Biochemist: The target is the catalytic domain of an L,D-transpeptidase family protein from Pseudomonadota, and the binder is a nanobody, numbered sequentially along its chain.

Target: MAEWIVDAADNLGLPFVIVDKTDARVFVFDAGGRILGAAPALLGVARGDHTVPGIGDREYSDMPPEDRTTPAGRFVAALGRNLRGEDVVWVDYDSAVSLHRVITTQPKERRLQRLATPTPLDNRISYGCINVPARFYEKVVSPAFTGTNGIVYVLPETRSVREVFGSYDVEQWVRHQSVVQAP

Starting nanobody: QVQLVESGGGLVQAGGSLRLSCAASGATLSNYLWTWFRQAPGKEREFVAAVNGLGGVTTYLPSVKGRFTISRDNAKNTVYLQMSSLKPEDTAVYYCGGVRPAGAQYSLSDFYWGQGTQVTVSS

The predicted pose of the binder on its target:
């Protein structure tokens, strides 16, 4: 997938991120497709590729678990700040999805432990945002987006790659993704 | 309503230069990702260049890097494409496009697009 993105200039010559929701991993690339780093990630509680209209304007108490997805898509992203003034990479304002440091303010959620397990099965905890280890964010994500936009590709898990991203070669894409994602 | 108007296209001999302009109206364009795309007859629309508003980082299609320069003037809400050392293969309709980061999914249908300006490079 990364080779196709660069060859087609789909990333507009910008750094890019691939979010694999199935394996709960994030991969960060420079504009030329050189991998800068990879890490486990925490995702929205709900499986699925959809977003609910107006979801970003709702209070958390008004978001049932089935609406707490990390939507699939291709997003122009930028560094910014959330409502608490914290530095984040904004992926989609309309759904209030950002890529940010893991949140540890609720110890009962055990987010650091969820990131450390070898399984993606415990990585669904957020309202939709993408949480990564703090050092990974600081050393890889933040520098890649400093002074520039980037493209974030959130891979589908229920819809096809062709439906979400257009004319991909599905067999070649699947084969490349398996090889590239192997650390 | 955001509108983009390209100008500066025309007929030029190979090796010549042109400067394209894209005037925007209906929004302040700071922090937008600004692009130029081109489309030759019978071909898909092809990325040419981009400039972002944060640090002024520019990106280019490899075949035009070193020959084309994208720039922006935020005070005039205008994006430019300076083209030099033009080749016949650069012949296309050139489109200015813009997208607000994190404001929509990246799709060509989510960009604000101009109507295009024809560039013809004769040998």
């Amino acid at each position: 997938m990364a080779e196709w993105i660069v060859d087609a200039a789909d990333n507009l010559g910008l750094p890019f991120v691939i979010v694999d929701k199935t394996d709960a991993r994030v991969f960060v690339f420079d504009a030329g497709g050189r991998i800068l780093g990879a890490a486990p990630a925490l995702l929205g509680v709900a499986r699925g590729d959809h977003t609910v209209p107006g979801i970003g304007d709702r209070e958390y108490s008004d978001m049932p678990p089935e609406d707490r997805t990390t939507p699939a898509g291709r997003f122009v992203a930028a560094l910014g700040r959330n409502l608490r003034g914290e530095d984040v990479v904004w992926v989609d304002y309309d759904s209030a999805v950002s890529l940010h440091r893991v949140i540890t303010t609720q110890p009962k959620e055990r987010r650091l432990q969820r990131l450390a397990t070898p399984t993606p099965l415990d990585n669904r905890i957020s309202y939709g945002c993408i949480n990564v280890p703090a050092r990974f964010y600081e050393k890889v994500v933040s520098p890649a987006f400093t002074g520039t936009n980037g493209i974030v590709y959130v891979l589908p898990e229920t819809r096809s790659v062709r439906e979400v991203f257009g004319s991909y070669d599905v067999e070649q894409w699947v084969r490349h993704q398996s090889v590239v994602q192997a650390p | 309503q955001v509108q983009l108007v390209e100008s500066g296209g025309g007929l030029v001999q190979a090796g010549g230069s042109l400067r394209l302009s894209c005037a925007a109206s209906g929004a302040t364009l700071s922090n937008y990702l600004w692009t130029w795309f081109r489309q030759a007859p019978g071909k898909e629309r092809e990325f040419v260049a981009a400039v972002n508003g944060l640090g002024g980082v520019t990106t280019y299609l490899p075949s035009v890097k070193g020959r084309f320069t994208i720039s922006r003037d935020n005070a005039k809400n205008t994006v430019y494409l300076q083209m030099s050392s033009l080749k016949p293969e650069d012949t296309a309709v050139y489109y200015c496009g813009g997208v607000r980061p994190a404001g929509a999914q990246y799709s060509l249908s989510d960009f604000y697009w101009g109507q295009g300006t024809q560039v013809t490079v004769s040998s």

Where does it sit?

Structural biologist: Across a target strand carrying R74, F75 and V76, and the nearby loops around L12 and T148. Every structure and effect on binding here is a prediction, presumably a reasonable guess, but never a measurement.

Biochemist: Each design modifies the best so far, which we call the parent. What about G55Y with V57I, in CDR2?

Structural biologist: G55 grazes the target's G147, and V57 rests on its T148. This design is a poorer predicted binder. It has no reliable placement, so its contacts cannot be read; the added bulk may crowd that loop.

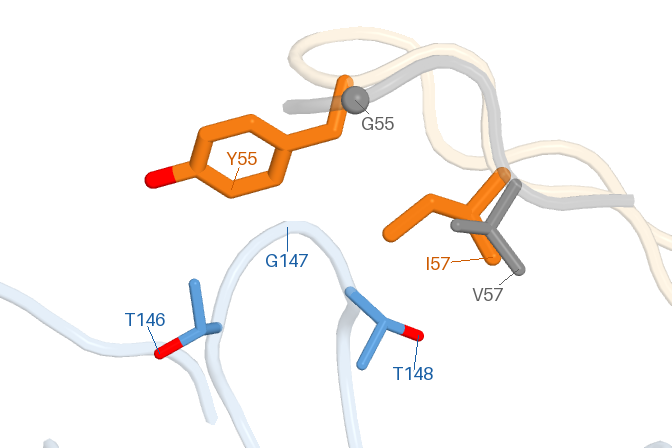
G55Y and V57I overlaid on the parent's pose near target G147 and T148, with old side chains gray, new ones orange and target residues blue. These views use one predicted model apiece and draw its polar contacts as dashes; the description keeps to bonds found in a majority of the models.

Biochemist: And T59I in CDR2 with F111Y in CDR3?

Structural biologist: T59 hydrogen-bonds to the backbone of target L12 and lies against G13 and L14, while F111 only brushes L12. The result is a far poorer predicted binder, with an uncertain pose. Isoleucine lacks threonine's hydroxyl, which may matter, though F111Y could share the blame.

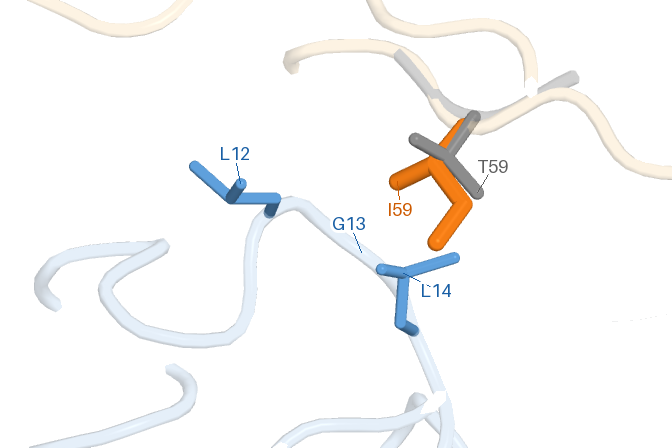
T59I overlaid on the parent's pose beside target L12, G13 and L14.

Biochemist: What do N52F and F111L do?

Structural biologist: CDR2's N52 sits at the fringe of target G147, T148 and N149, and F111 at the fringe of L12. Changing both gives a poorer predicted binder that cannot be placed confidently. A phenyl ring may be too large beside that polar loop.

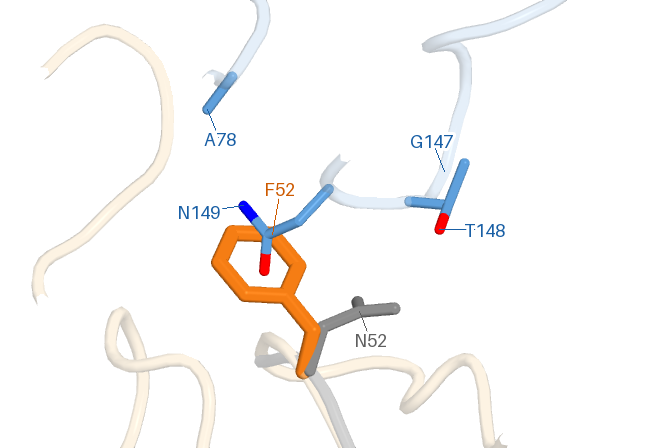
N52F overlaid on the parent's pose near target G147, T148 and N149.

Biochemist: Within CDR3, how about A102V and Y106W?

Structural biologist: A102 forms backbone hydrogen bonds with target V76 and Y93 and touches W90 and Y93. Y106 lies against L12, R74, F75, V76 and I151, hydrogen-bonding to the backbones of D10 and R74. The pair makes a poorer predicted binder. No pose is dependable, but both residues grow where space may already be tight.

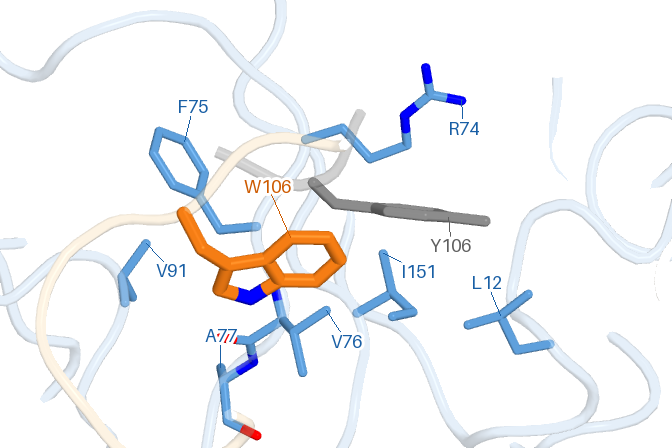
Y106W overlaid on the parent's pose among target L12, R74, F75, V76 and I151.

Biochemist: Suppose we take T59S and Y106I.

Structural biologist: T59 holds the target's L12 backbone, and Y106 covers the largely hydrophobic patch beside it. Here too we get a poorer predicted binder with no settled pose. Serine keeps a hydroxyl but loses a methyl group, and isoleucine may cover that patch less well than a ring.

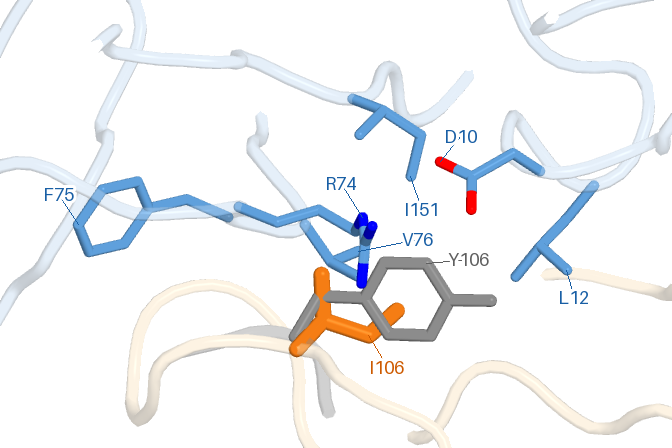
Y106I near target D10, L12, F75 and I151.

Biochemist: And T59H with A102S?

Structural biologist: T59 meets the target's L12 loop, and A102 nestles by its V76 and Y93. This one is a poorer predicted binder, again of uncertain placement. Threonine's size and hydroxyl may together suit position 59, although none of its replacements comes alone.

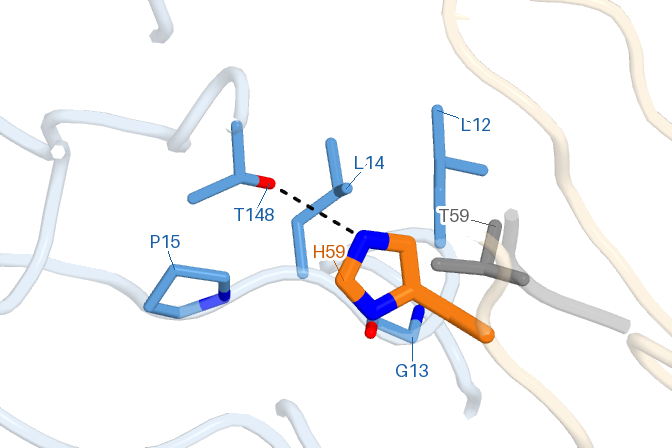
T59H beside target L12, G13 and L14.

Biochemist: What happens with V57M and V99H?

Structural biologist: V57 leans on target T148, and V99, in CDR3, hardly reaches V76. A far poorer predicted binder comes out. Larger side chains may fit badly at either spot, but there is no trustworthy pose to tell us.

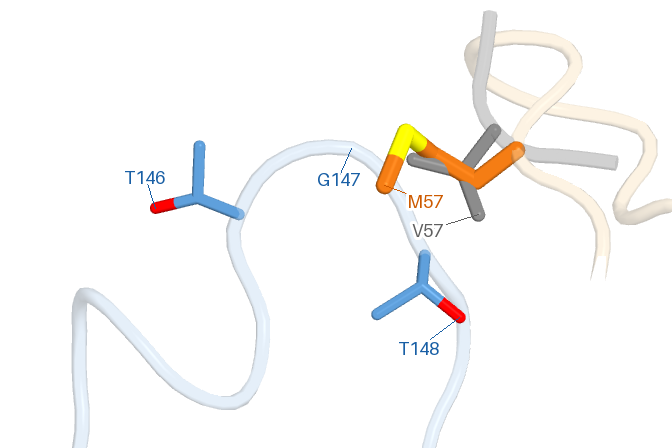
V57M near target T146, G147 and T148.

Biochemist: How does N52D with P101I fare?

Structural biologist: N52 skims the target's G147 to N149 loop, and CDR3's P101 rests on V76. This is a far better predicted binder, and it becomes the parent. The pose shifts, bringing D52 and I101 against target N149, to which the binder's G53 backbone now hydrogen-bonds. V99 settles on target V76 and A104 on F75, while Q105 leaves F75 and Y106 lets go of D10 and L12. Removing proline may free CDR3 to reseat, but I cannot separate the two changes.

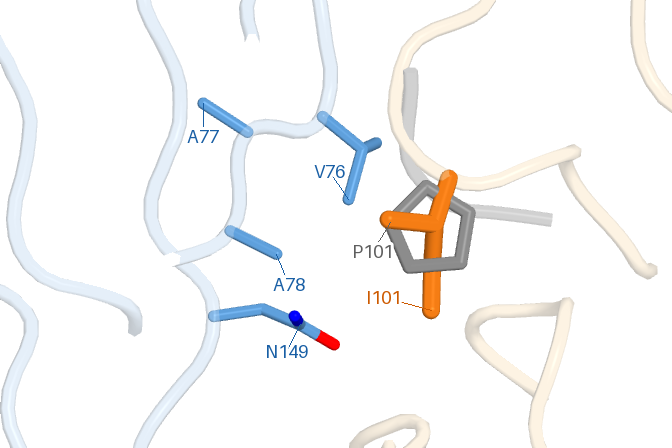
P101I near target V76, A78 and N149.

Biochemist: From that parent, what about A102G and Y106N?

Structural biologist: A102 still has its backbone bonds to target V76 and Y93 and touches W90 and Y93; Y106 now rests just on G73. The design is a better predicted binder, so both changes carry forward. G102 keeps the backbone bonds without the side-chain packing. N106 hydrogen-bonds to the backbones of target R74 and V164 and lies against V164 and F165. I101 gains contact with V76, while Q105 stops packing against R74. With the tyrosine already out of its original patch, a polar side chain plausibly suits its new surroundings.

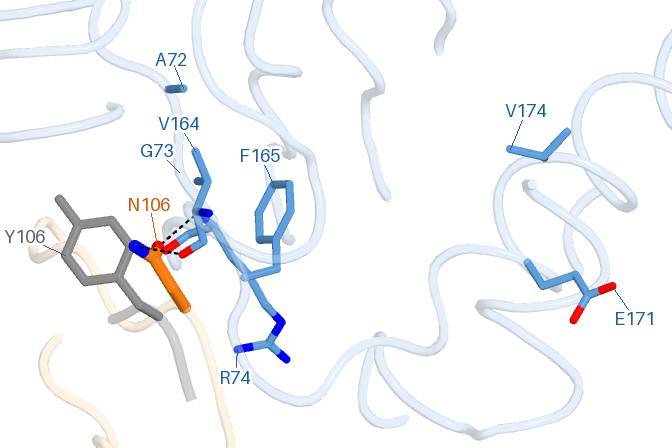
Y106N near target G73, R74, V164 and F165.

Biochemist: Back in CDR2, what do G55S and V57T give?

Structural biologist: G55 has no lasting target contact, and V57 still sits on T148. They give a far poorer predicted binder, without a convincing pose. The loop may need glycine's flexibility, or valine's compact nonpolar shape; larger and more polar replacements have fared badly alike.

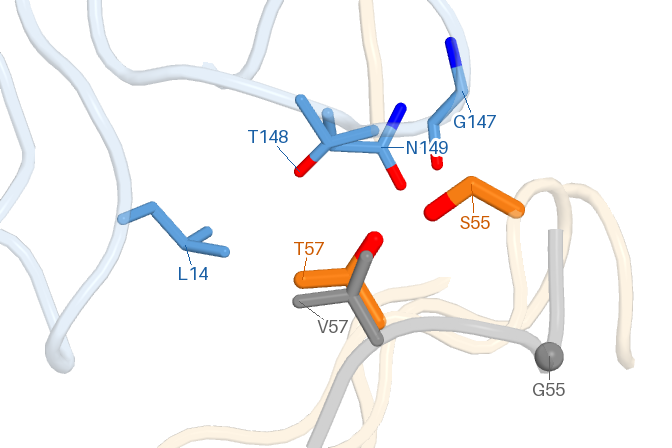
G55S and V57T overlaid on the parent's pose near target G147, T148 and N149.

Biochemist: And R100Y with S107F, in CDR3?

Structural biologist: R100 forms a salt bridge with target D94, and S107 lightly touches F165 and S167. That combination is a far poorer predicted binder, and its position is unresolved. Tyrosine cannot supply the positive charge, which is a likely cost.

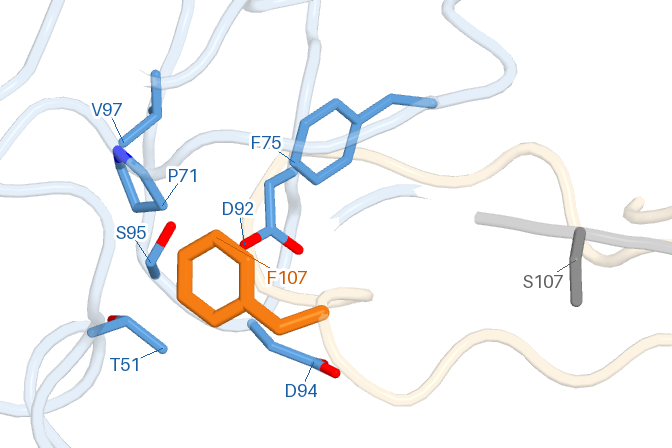
S107F overlaid on the parent's pose, with target F75, D92 and D94.

Biochemist: What about L33Y in CDR1 with R100G?

Structural biologist: L33 sits among target L12, L14 and V76, and R100 pairs with D94. Again the design is a far poorer predicted binder with no firm pose. Glycine removes the charge, and tyrosine may overfill a hydrophobic space that leucine fits.

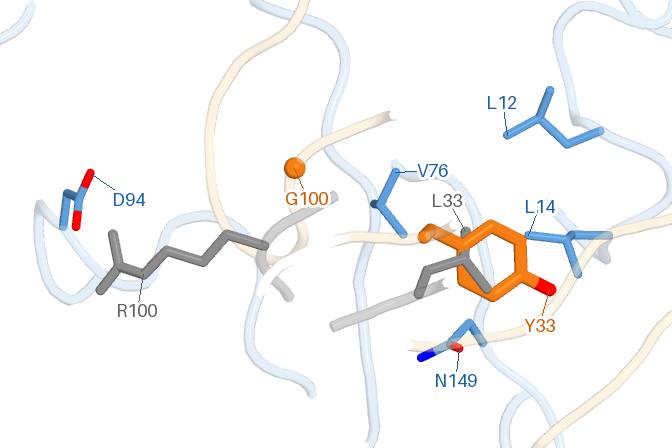
L33Y and R100G near target L12, L14, V76 and D94.

Biochemist: How do G103N and A104I turn out?

Structural biologist: CDR3's G103 passes lightly over target R74 to V76, V91 and D92, and A104 touches F75. Together the changes yield a far poorer predicted binder. Its placement is doubtful, but a loop running so near the strand may have little room for bulk.

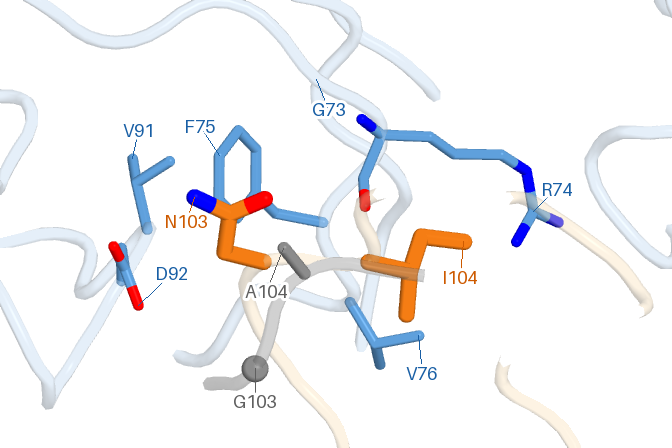
G103N and A104I overlaid on the parent's pose near target R74, F75, V76 and D92.

Biochemist: And D52S with N106K?

Structural biologist: D52 touches target N149 and now hydrogen-bonds to its backbone; N106 bonds to the R74 and V164 backbones and contacts V164 and F165. This is about as good a predicted binder as the parent, which stays. S52 still meets N149, and K106 still meets V164 and F165, but those hydrogen bonds are gone. They seem dispensable, unless the changes offset each other.

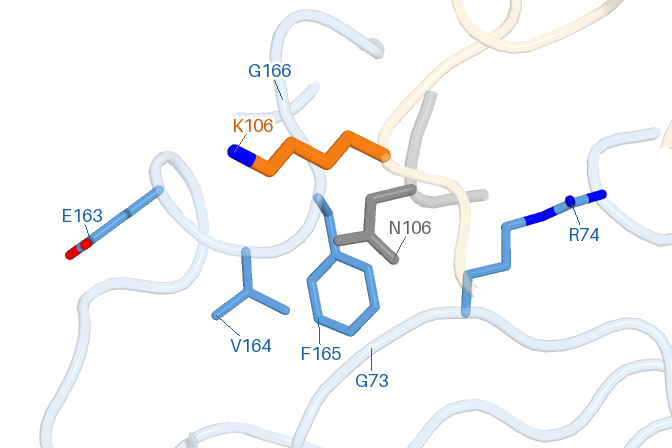
N106K near target R74, V164 and F165.

Biochemist: What comes of L54I and S107G?

Structural biologist: L54, in CDR2, lies on target G147 and T148, while S107 brushes F165 and S167. What emerges is a far poorer predicted binder. I54 keeps only T148, G107 grazes S167 and Y168, and N106 loses its bond to the R74 backbone. Such modest losses do not fully explain so large a drop.

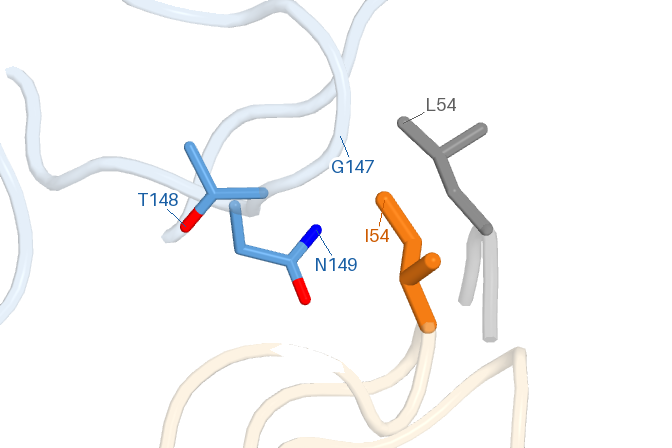
L54I beside target G147, T148 and N149.

Biochemist: How about R100N and Q105N?

Structural biologist: R100 has its salt bridge to target D94, and Q105 pairs backbone to backbone with R74. This design is a far poorer predicted binder. N100 merely grazes V76, N105 keeps the pairing and adds hydrogen bonding to R74, and N106 slips off F165. The lost salt bridge is the likeliest cause, since every design replacing R100 falls sharply, though always alongside another change.

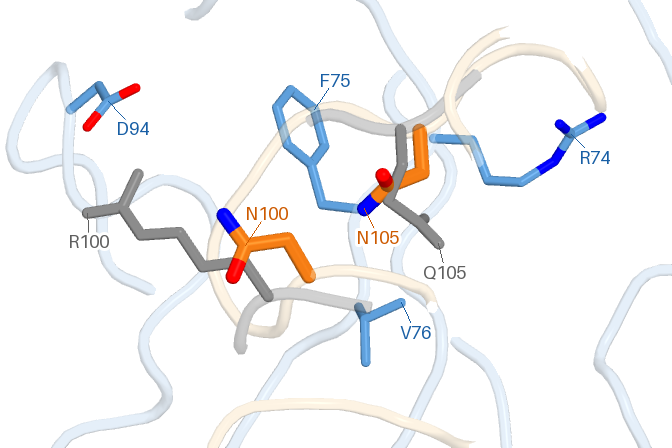
R100N and Q105N near target R74, V76 and D94.

Biochemist: And A104S with Q105F?

Structural biologist: A104 rests on target F75, and Q105 holds R74 through its backbone. The pair gives a better predicted binder and is kept. S104 stays on F75. F105 retains the backbone pairing, adds hydrogen bonding to R74, and packs against L12, R74, F75, V76 and I151, the patch Y106 covers in the starting design. The binder's G103 also gains a backbone bond to target V76, N106 another bond to R74, and L108 a contact with Y168. Refilling that patch with a ring probably helps, though the serine may contribute.

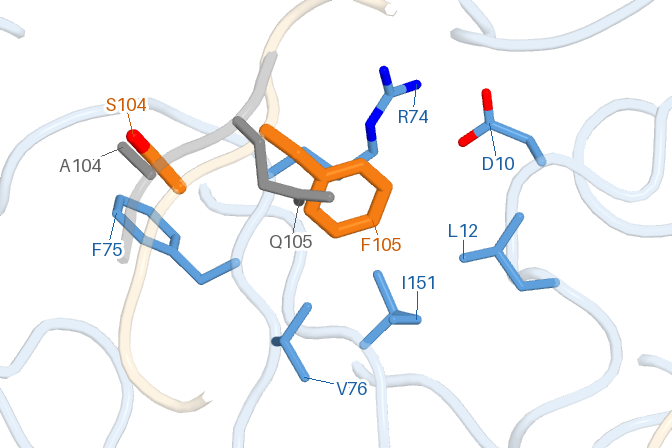
A104S and Q105F near target L12, R74, F75, V76 and I151.

Biochemist: Which design is best overall?

Structural biologist: That last one, carrying N52D, P101I, A102G, A104S, Q105F and Y106N. It is a far better predicted binder than the start, with a confidently modelled interface.

Final nanobody: QVQLVESGGGLVQAGGSLRLSCAASGATLSNYLWTWFRQAPGKEREFVAAVDGLGGVTTYLPSVKGRFTISRDNAKNTVYLQMSSLKPEDTAVYYCGGVRIGGSFNSLSDFYWGQGTQVTVSS

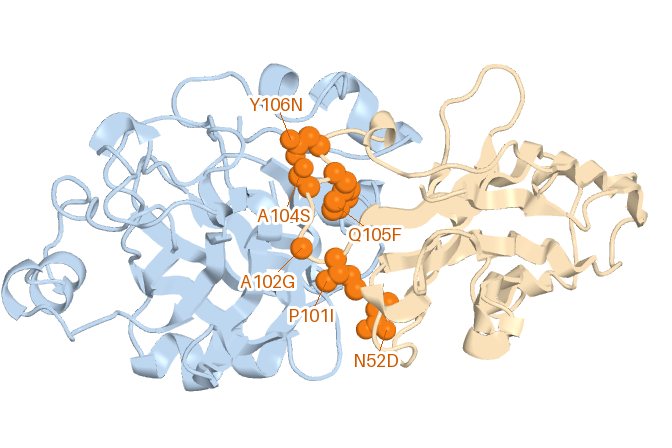
The final complex, with the target pale blue, the binder pale orange and side chains that differ from the start as orange spheres.

Biochemist: So what does this target want from a binder?

Structural biologist: The predictions favor a CDR3 whose backbone bonds to the target's R74 to V76 strand, with small residues at 102 to 104 and an aromatic ring at 105 covering the L12, F75 and I151 patch. They favor arginine at 100 facing target D94, isoleucine at 101 against V76 and N149, and a polar residue, asparagine or lysine, at 106 near V164 and F165.

Elsewhere, the binder's L33, F37 and F47 provide hydrophobic cover for target L12, and T59 bonds to its backbone. The target's G147 to N149 loop seems to suit a small polar residue at 52, with L54, G55 and V57 left intact. The predictions argue against removing the charge at 100, replacing T59 or S107, or adding bulk at 52, 55, 57 or 102 to 104. Because the changes all come in pairs, each single-position preference remains an inference.